# Meeting a greasy groove with charged edges

## The surface and the binder

How does a small protein hold a surface that is oily in the middle and charged around the edges? Greasy side chains must fill the oily part, and charged ones must find opposite partners at the rim. A misplaced charge or a badly sized side chain can spoil either job.

The target is the SbtR-like C-terminal domain of a bacterial transcriptional regulator. The binder is a minibinder of 88 residues. Everything here is computed: the structures are models, and every binding effect is a prediction, not a measurement.

Target sequence: MRAAGTRLLTRAQAEGMARTDIDGTDLFALARSLAWLSDQPSLAPRADHLFDVVVSAIVTSAGSRDVERAP

Starting binder sequence: PDELERLLARIVKENPNDPELKEGYFLIRILSSIVPAAARRVSPSRLAGFKSEFEEAAESFAEIIKKKVGEGAAEEFLKKVKKFLASL

In silico complex, binder last:
């Protein structure tokens, strides 16, 4: 899981689709943190929202950058 | 996409005290957000690399599912993975 996940992240970074300041270790730590959060009664209701925040922070839409040509 | 996520959510719900399943669940969900984004941006030849790496990660998680839940659940998961990748 770890090696393939790291290579997938690296591919996404090379295509401008993921932030470049994290690596596979960070990715696995985030997944583990979300798993831990989902086990905490006070935090479990937040897990889906926090997952969305994490994904939004990792995955970037490079397509949204190509519109900054002036009128 | 919905089928794969629904199956994963069911597996985790039915095995609520297994942190390895939950960690793998969140990891696979993160990775499954990347591959459809790639399908919209990169050539088919570059997309194949994303699919290959996702499938390898999924095969590793299927071994965890097999160990923790059973062979049938692991086979169902891999079928949904292949269907997900074929839809891209």
């Amino acid at each position: 899981m770890r090696a393939a996940g790291t290579r997938l992240l690296t591919r996404a970074q090379a295509e401008g689709m993921a932030r470049t300041d994290i690596d596979g270790t960070d990715l696995f730590a985030l997944a583990r943190s979300l798993a831990w959060l989902s086990d905490q009664p006070s935090l479990a209701p937040r897990a889906d929202h926090l997952f969305d925040v994490v994904v939004s922070a990792i995955v970037t839409s490079a397509g949204s950058r190509d519109v900054e040509r002036a009128p | 996409p919905d089928e794969l996520e629904r199956l994963l959510a069911r597996i985790v719900k039915e095995n609520p005290n297994d942190p390895e399943l939950k960690e793998g669940y969140f990891l696979i969900r993160i990775l499954s957000s990347i591959v459809p984004a790639a399908a919209r941006r990169v050539s088919p030849s570059r997309l194949a690399g994303f699919k290959s790496e996702f499938e390898e990660a999924a095969e590793s998680f299927a071994e965890i599912i097999k160990k923790k839940v059973g062979e049938g659940a692991a086979e169902e998961f891999l079928k949904k993975v292949k269907k997900f990748l074929a839809s891209l």

On the target, L8, F28, A31, L34, A35 and F51 supply much of the grease. R7, R11 and R32 bring positive charge, while E15, D39 and D48 bring negative charge. The binder answers mainly with its helices 2 and 3. The starting design is our first current lead, and each variant is compared with the lead of its moment.

## Helix 2 over the oily center

The first variant carries F26→W/R41→K/R46→M/F61→I. Predicted binding is essentially unchanged. In the model, F26 sits on helix 2 against target A31, L34, A35, S38 and F51; tryptophan keeps all five and adds A47. On helix 3, M46 still touches target E15 but loses the salt bridge R46 made there. K41 moves from target A62 to M17, and I61 stays on M1. Perhaps the wider ring's gain offsets the lost charge pair. The lead stays as it was.

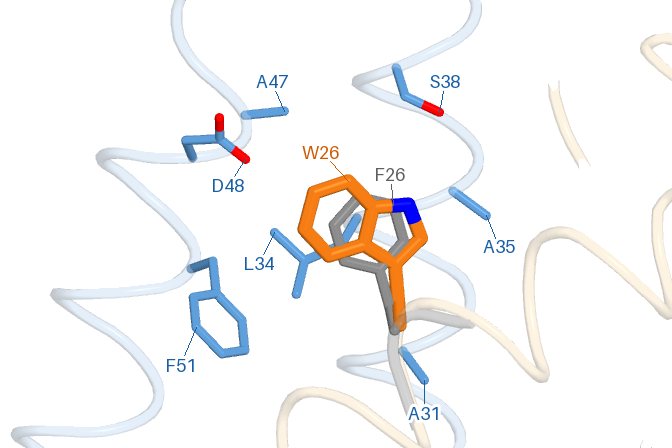
Close-up of F26→W, with the old side chain gray, the new one orange, and target residues A31, L34, A35, S38, A47, D48 and F51 blue. Only one of the repeated predictions is pictured each time, with dashes for its possible hydrogen bonds; a bond that most other predictions lack is treated as absent in the text.

Next comes L31→F/V42→Y, and predicted affinity falls. This is puzzling, because both positions gain contacts. F31 keeps L31's hold on target G5 and L8 and adds the target's L27. In the loop after helix 2, Y42 hydrogen-bonds to the backbone of target E15 and also reaches M17. Meanwhile binder F54 loses target L8, and E56 loses A4. The added bulk may disturb those neighbors. The starting design remains the lead.

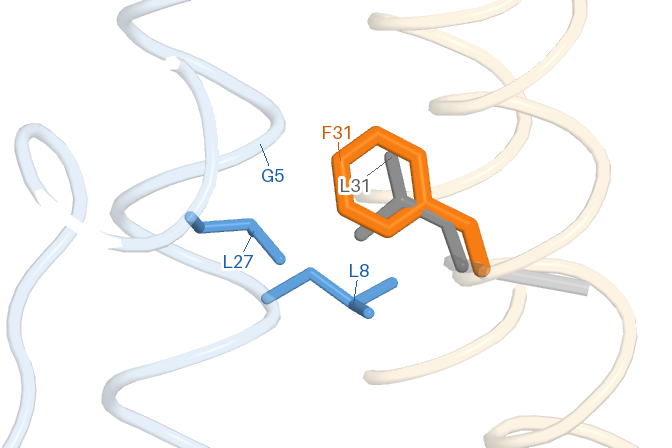
Close-up of L31→F beside target residues G5, L8 and L27.

## Helix 3 beside R7, L8 and R11

Now P19→A/E56→M: predicted binding is about the same. P19 has no steady target contact, and neither does A19. E56, on helix 3, touches target A4 and forms a salt bridge with R7, whereas M56 makes only marginal contact with either. The lost charge pair is probably not critical, since binder E53 also faces R7. The lead does not change.

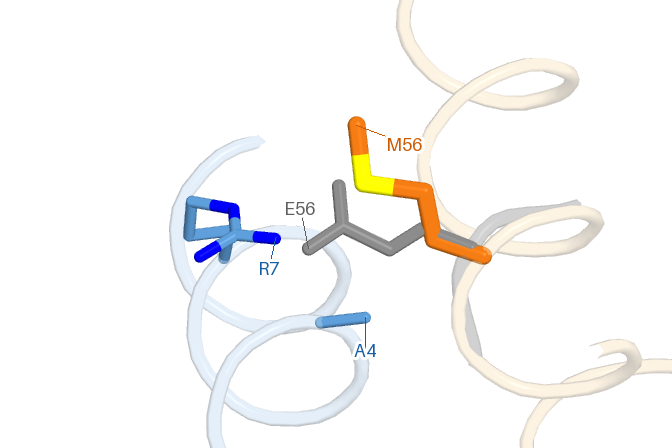
Close-up of E56→M near target residues A4 and R7.

The variant E23→I/L27→D/F50→V/F54→E is predicted to diminish binding by a large margin. F54 rests on target L8, and E54 hardly meets it. D27 keeps target M1 and F28 but loses the target's L27. V50 holds L8 and R11 but gives up A12 and E15, which F50 reached. I23 still touches R32 and gains A35, without glutamate's negative charge. The likeliest inference is that acids at 27 and 54 sit poorly against greasy neighbors, though four substitutions arrive together. The lead is kept.

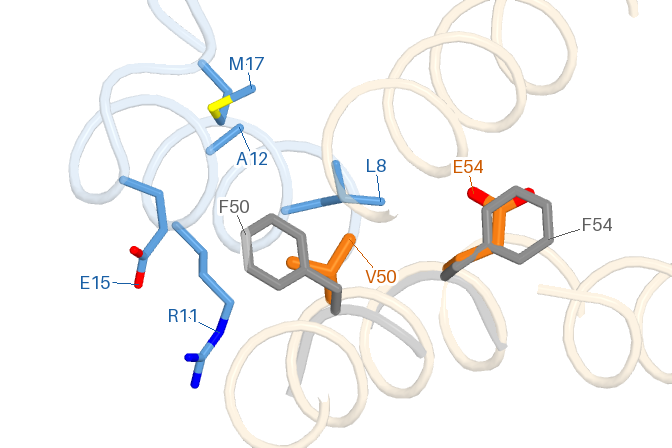
Close-up of F50→V and F54→E near target residues L8, R11, A12, E15 and M17.

With L27→I/F50→I, predicted affinity barely moves. I27 trades the target's L27 for A31 while keeping M1 and F28. I50 keeps L8 and R11 but loses A12 and E15. Both positions stay greasy, which may be why this smaller side chain at 50 is tolerated here. The starting design is still the lead.

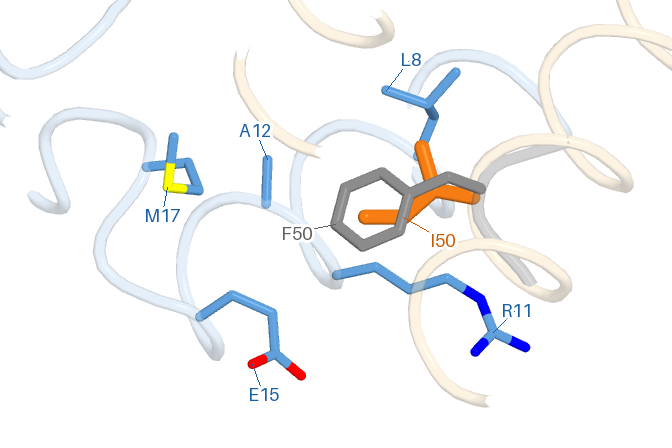
Close-up of F50→I near target residues L8, R11, A12, E15 and M17.

## Helix 2 near F28 and S38

Consider P19→Q/L27→A. Predicted binding is improved, and this variant becomes the current lead. Q19 gains a modelled hydrogen bond to target D39, where P19 had no steady contact. A27 keeps only F28, losing M1 and the target's L27. Yet nearby, binder I30 gains target A31 and binder L31 gains the target's L27. A smaller residue at 27 may let those neighbors settle closer, but the variant cannot separate that effect from Q19's.

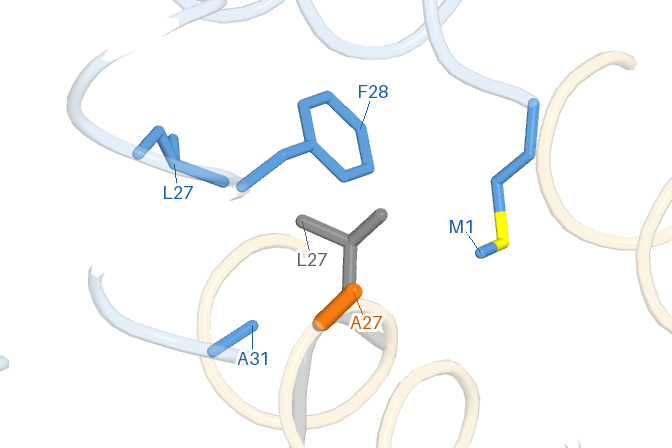
Close-up of L27→A near target residues M1, L27, F28 and A31.

On that lead, the substitutions F26→Y/R41→N/E53→D/F77→H are made. Predicted affinity rises, and the lead moves forward with all four. Y26 keeps the same five target contacts as F26. D53 retains salt bridges with target R7 and R11, though it no longer lies against R11 as closely. N41 only grazes M17, and position 77 has no steady contact before or after. The backbone of binder G49 gains a hydrogen bond to R11. The shorter acid at 53 might make room for it, but no single substitution can be credited.

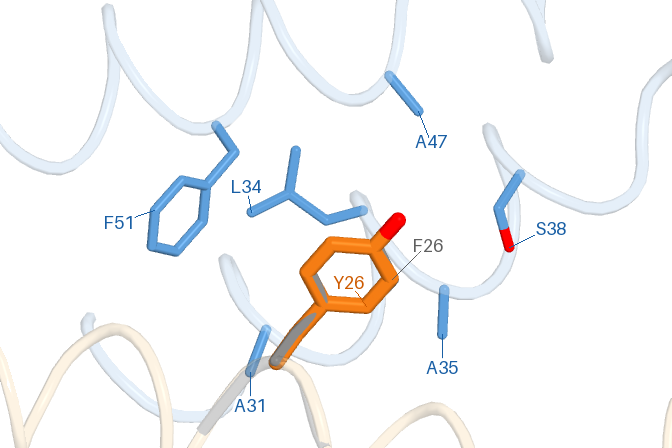
Close-up of F26→Y among target residues A31, L34, A35, S38, A47 and F51.

The new lead now receives Y26→H/I28→D/G49→K/S60→V, and predicted binding is reduced. H26 hydrogen-bonds to target S38 but loses F51. D28 has only a weak hold on M1, where I28 sat firmly. V60 still touches M1 but loses the hydrogen bond that S60's side chain makes to its backbone. K49 places a positive charge close to target R11, and that repulsion is one plausible cost among several. The lead stays put.

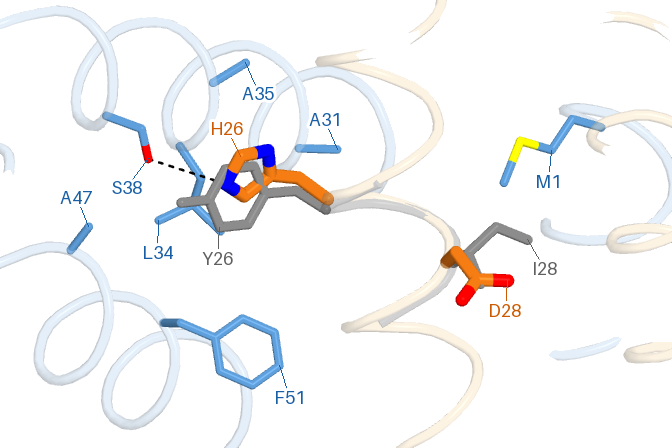
Close-up of Y26→H and I28→D among target residues M1, A31, L34, A35, S38, A47 and F51.

## Helix 3 from E15 to M1

For F50→Q/F61→Y, predicted affinity falls. F50 spans target L8, R11, A12, E15 and M17, while Q50 keeps only R11. At the other end of the helix, Y61 holds M1 just as F61 does. G49's backbone bond to R11 also disappears. A polar glutamine is probably a poor substitute for a large aromatic ring beside L8 and A12. The lead is unchanged.

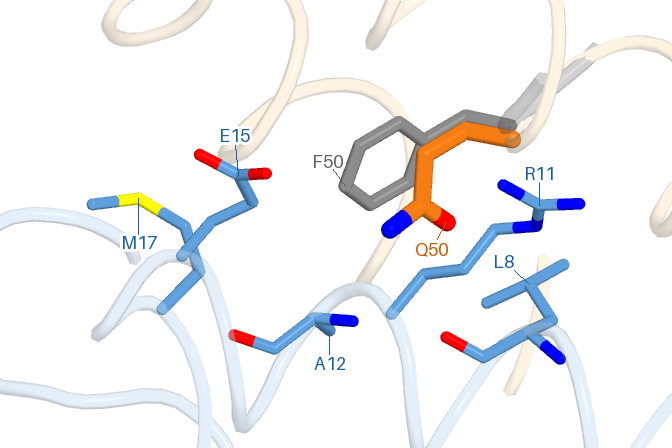
Close-up of F50→Q near target residues L8, R11, A12, E15 and M17.

The variant E23→S/V35→N/F54→D/S60→P brings a large drop in predicted binding. The model cannot place this binder reliably, so there are no new contacts to interpret. In the lead, E23 pairs with target R32, V35 lightly meets L8, F54 rests on L8, and S60 bonds to M1's backbone. Putting polar N35 and charged D54 toward greasy L8 may contribute, but the blame cannot be divided. The lead carries on.

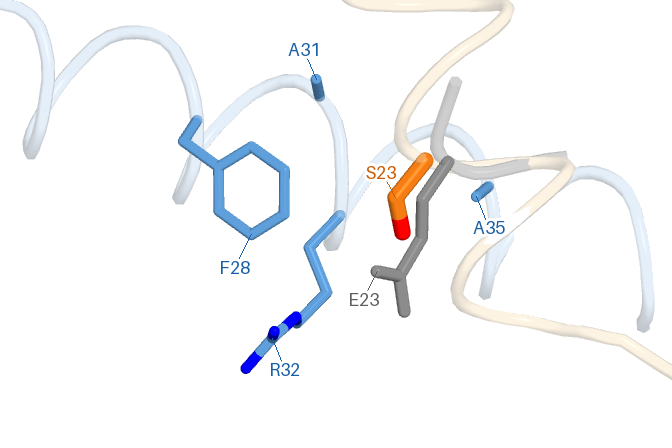
Close-up of E23→S near target residues F28, A31, R32 and A35.

## The charged rim

Then K22→N/E23→M/Y26→R/R29→Q, which is predicted to diminish binding. N22 keeps target A35 but loses D39 and its salt bridge. M23 gives up the salt bridge with R32, though it gains A31. R26 forms a new salt bridge with D48 and a hydrogen bond to S38, but loses F51. Q29 stays on F51. The new charge pair may not repay the one lost at D39. The lead stays.

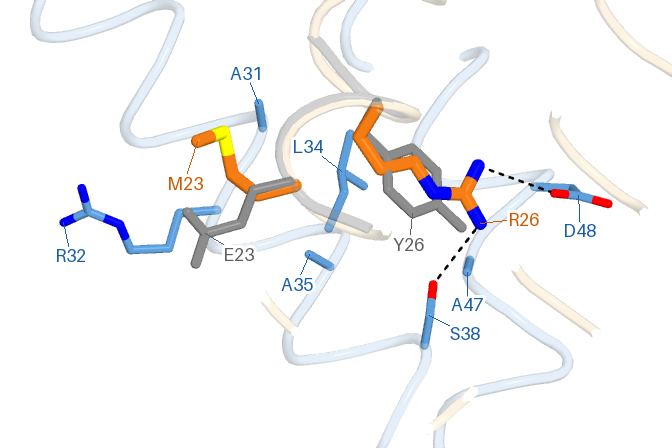
Close-up of Y26→R and E23→M among target residues A31, R32, L34, A35, S38, A47 and D48.

With P16→Q/A37→I/F54→T/E56→D, predicted affinity falls. I37 gains firm contact with target M17 and V59, and D56 keeps the salt bridge with R7 while losing A4. Position 16 meets D39 only lightly in either form. T54 has little hold on L8, where F54 was secure. The smaller, more polar threonine may cost more than I37 returns. No change to the lead.

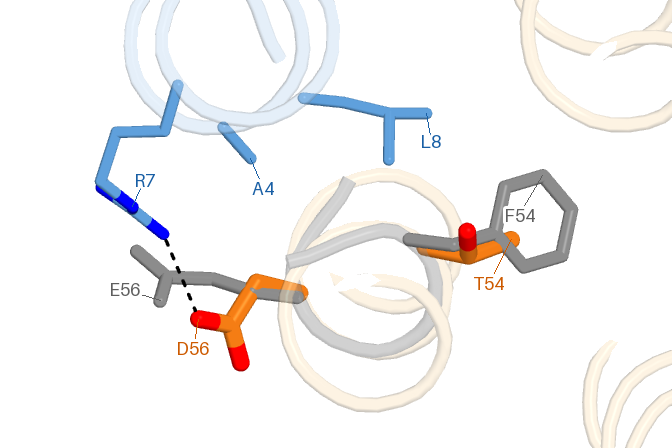
Close-up of E56→D and F54→T near target residues A4, R7 and L8.

## Helix 2 from V55 to R32

S33→A/K79→E leaves predicted binding about where it was. A33 stays against target V55 as S33 did, and position 79 has no steady contact in either form. The serine hydroxyl is probably not needed at this greasy neighbor. The lead remains.

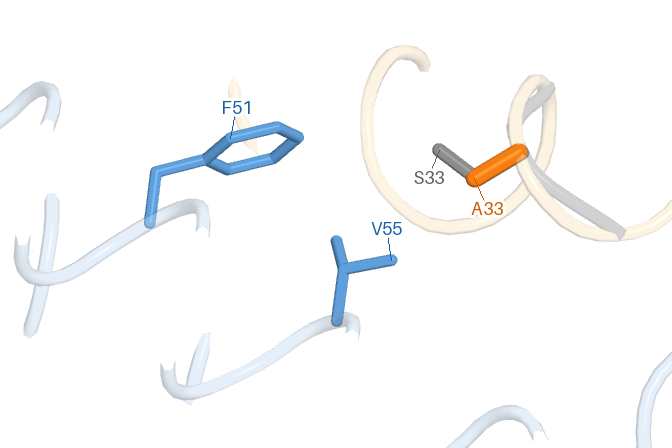
Close-up of S33→A near target residues F51 and V55.

The variant N17→D/E23→A/Y26→L/A27→I has reduced predicted binding. L26 keeps target L34, A35 and F51 but loses A31 and S38. A23 still touches R32, without the salt bridge. I27 itself gains M1, the target's L27 and A31, while binder I30 loses A31 and binder L31 loses the target's L27. The larger side chain at 27 may crowd those neighbors. Position 17 has no steady contact. The lead holds.

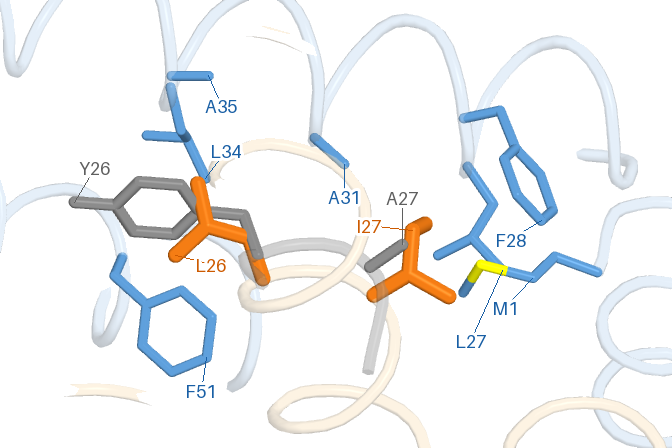
Close-up of Y26→L and A27→I among target residues M1, L27, F28, A31, L34, A35 and F51.

For E23→T/A48→E, predicted affinity is much the same. T23 gives up the salt bridge with target R32 but still touches it and adds A31. Position 48 makes no steady contact. The charge pair at R32 is perhaps a modest contributor, replaceable by other contact. The lead is retained.

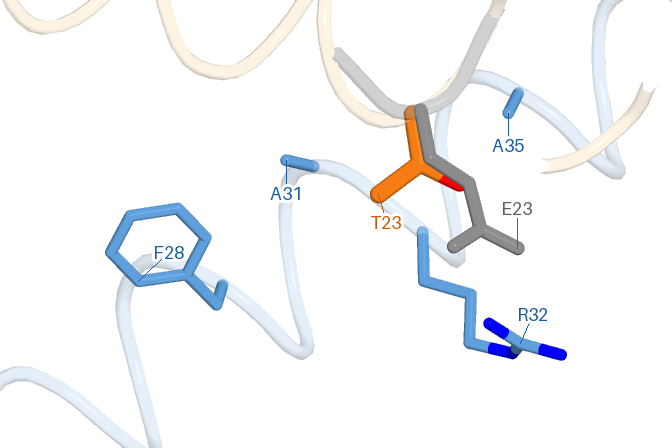
Close-up of E23→T near target residues F28, A31, R32 and A35.

## Both helices together

K22→F/Y26→Q/I30→L/D53→F is predicted to weaken binding greatly. F22 still touches target A35 and D39 but cannot form the salt bridge. Q26 gains a hydrogen bond to S38 and loses F51. L30 keeps its partners and adds L34. F53 touches R7, L8 and R11, but its ring carries no charge to balance the two arginines, a likely part of the loss. The lead is not replaced.

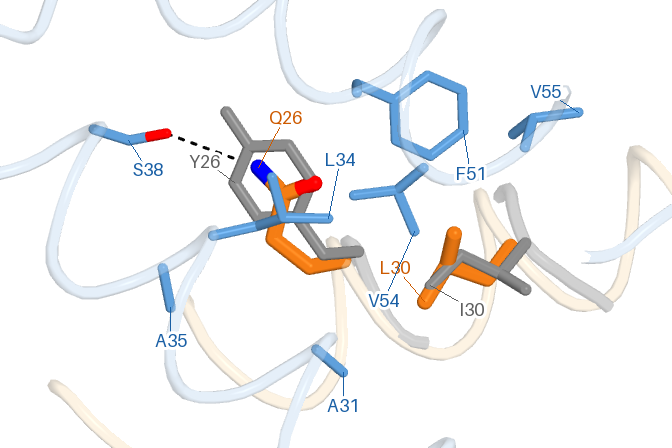
Close-up of I30→L and Y26→Q among target residues A31, L34, A35, S38, F51, V54 and V55.

P16→A/E56→H makes little difference to predicted binding. H56 swaps the salt bridge with target R7 for a hydrogen bond and loses A4. Position 16 stays only lightly in touch with D39. With D53 still facing R7, a full charge at 56 may be dispensable. The lead is unchanged.

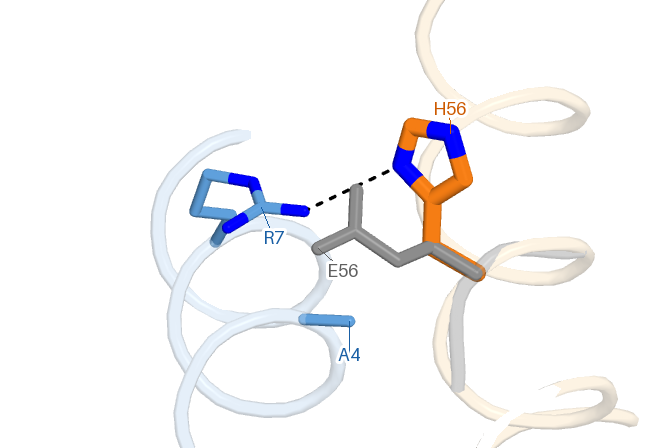
Close-up of E56→H near target residues A4 and R7.

The overall best is therefore the start plus P19→Q/L27→A/F26→Y/R41→N/E53→D/F77→H, with better predicted binding than the starting design.

Final binder sequence: PDELERLLARIVKENPNDQELKEGYYAIRILSSIVPAAARNVSPSRLAGFKSDFEEAAESFAEIIKKKVGEGAAEEHLKKVKKFLASL

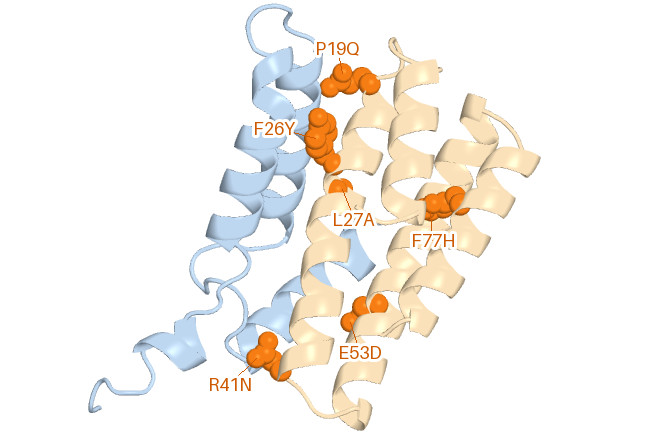
The whole final complex, with the target pale blue, the binder pale orange, and the side chains that differ from the start shown as orange spheres.

## What this target wants from a binder

The predictions favor an aromatic ring at binder position 26, against target A31, L34, A35, S38 and F51. Phenylalanine, tryptophan and tyrosine all appear in variants that hold or improve; histidine, arginine, leucine and glutamine appear only in ones that fall. Position 27 seems to suit a small residue such as alanine, which leaves room for I30 and L31.

On helix 3, F54 looks important against L8: glutamate, aspartate and threonine all accompany losses. Position 50 wants greasy bulk; isoleucine is tolerated in one pairing, while glutamine accompanies a loss. An acid at 53 suits R7 and R11, and K22 suits D39. Positions 23 and 56 look more forgiving, since each has a variant that loses its salt bridge at no predicted cost.

What to avoid is polar or charged side chains facing L8, extra positive charge near R11, and bulk added merely to collect contacts. Most of these substitutions came in groups, so these remain leanings, not isolated effects. Even the gain from Q19 is uncertain: its bond to D39 is absent from the final model.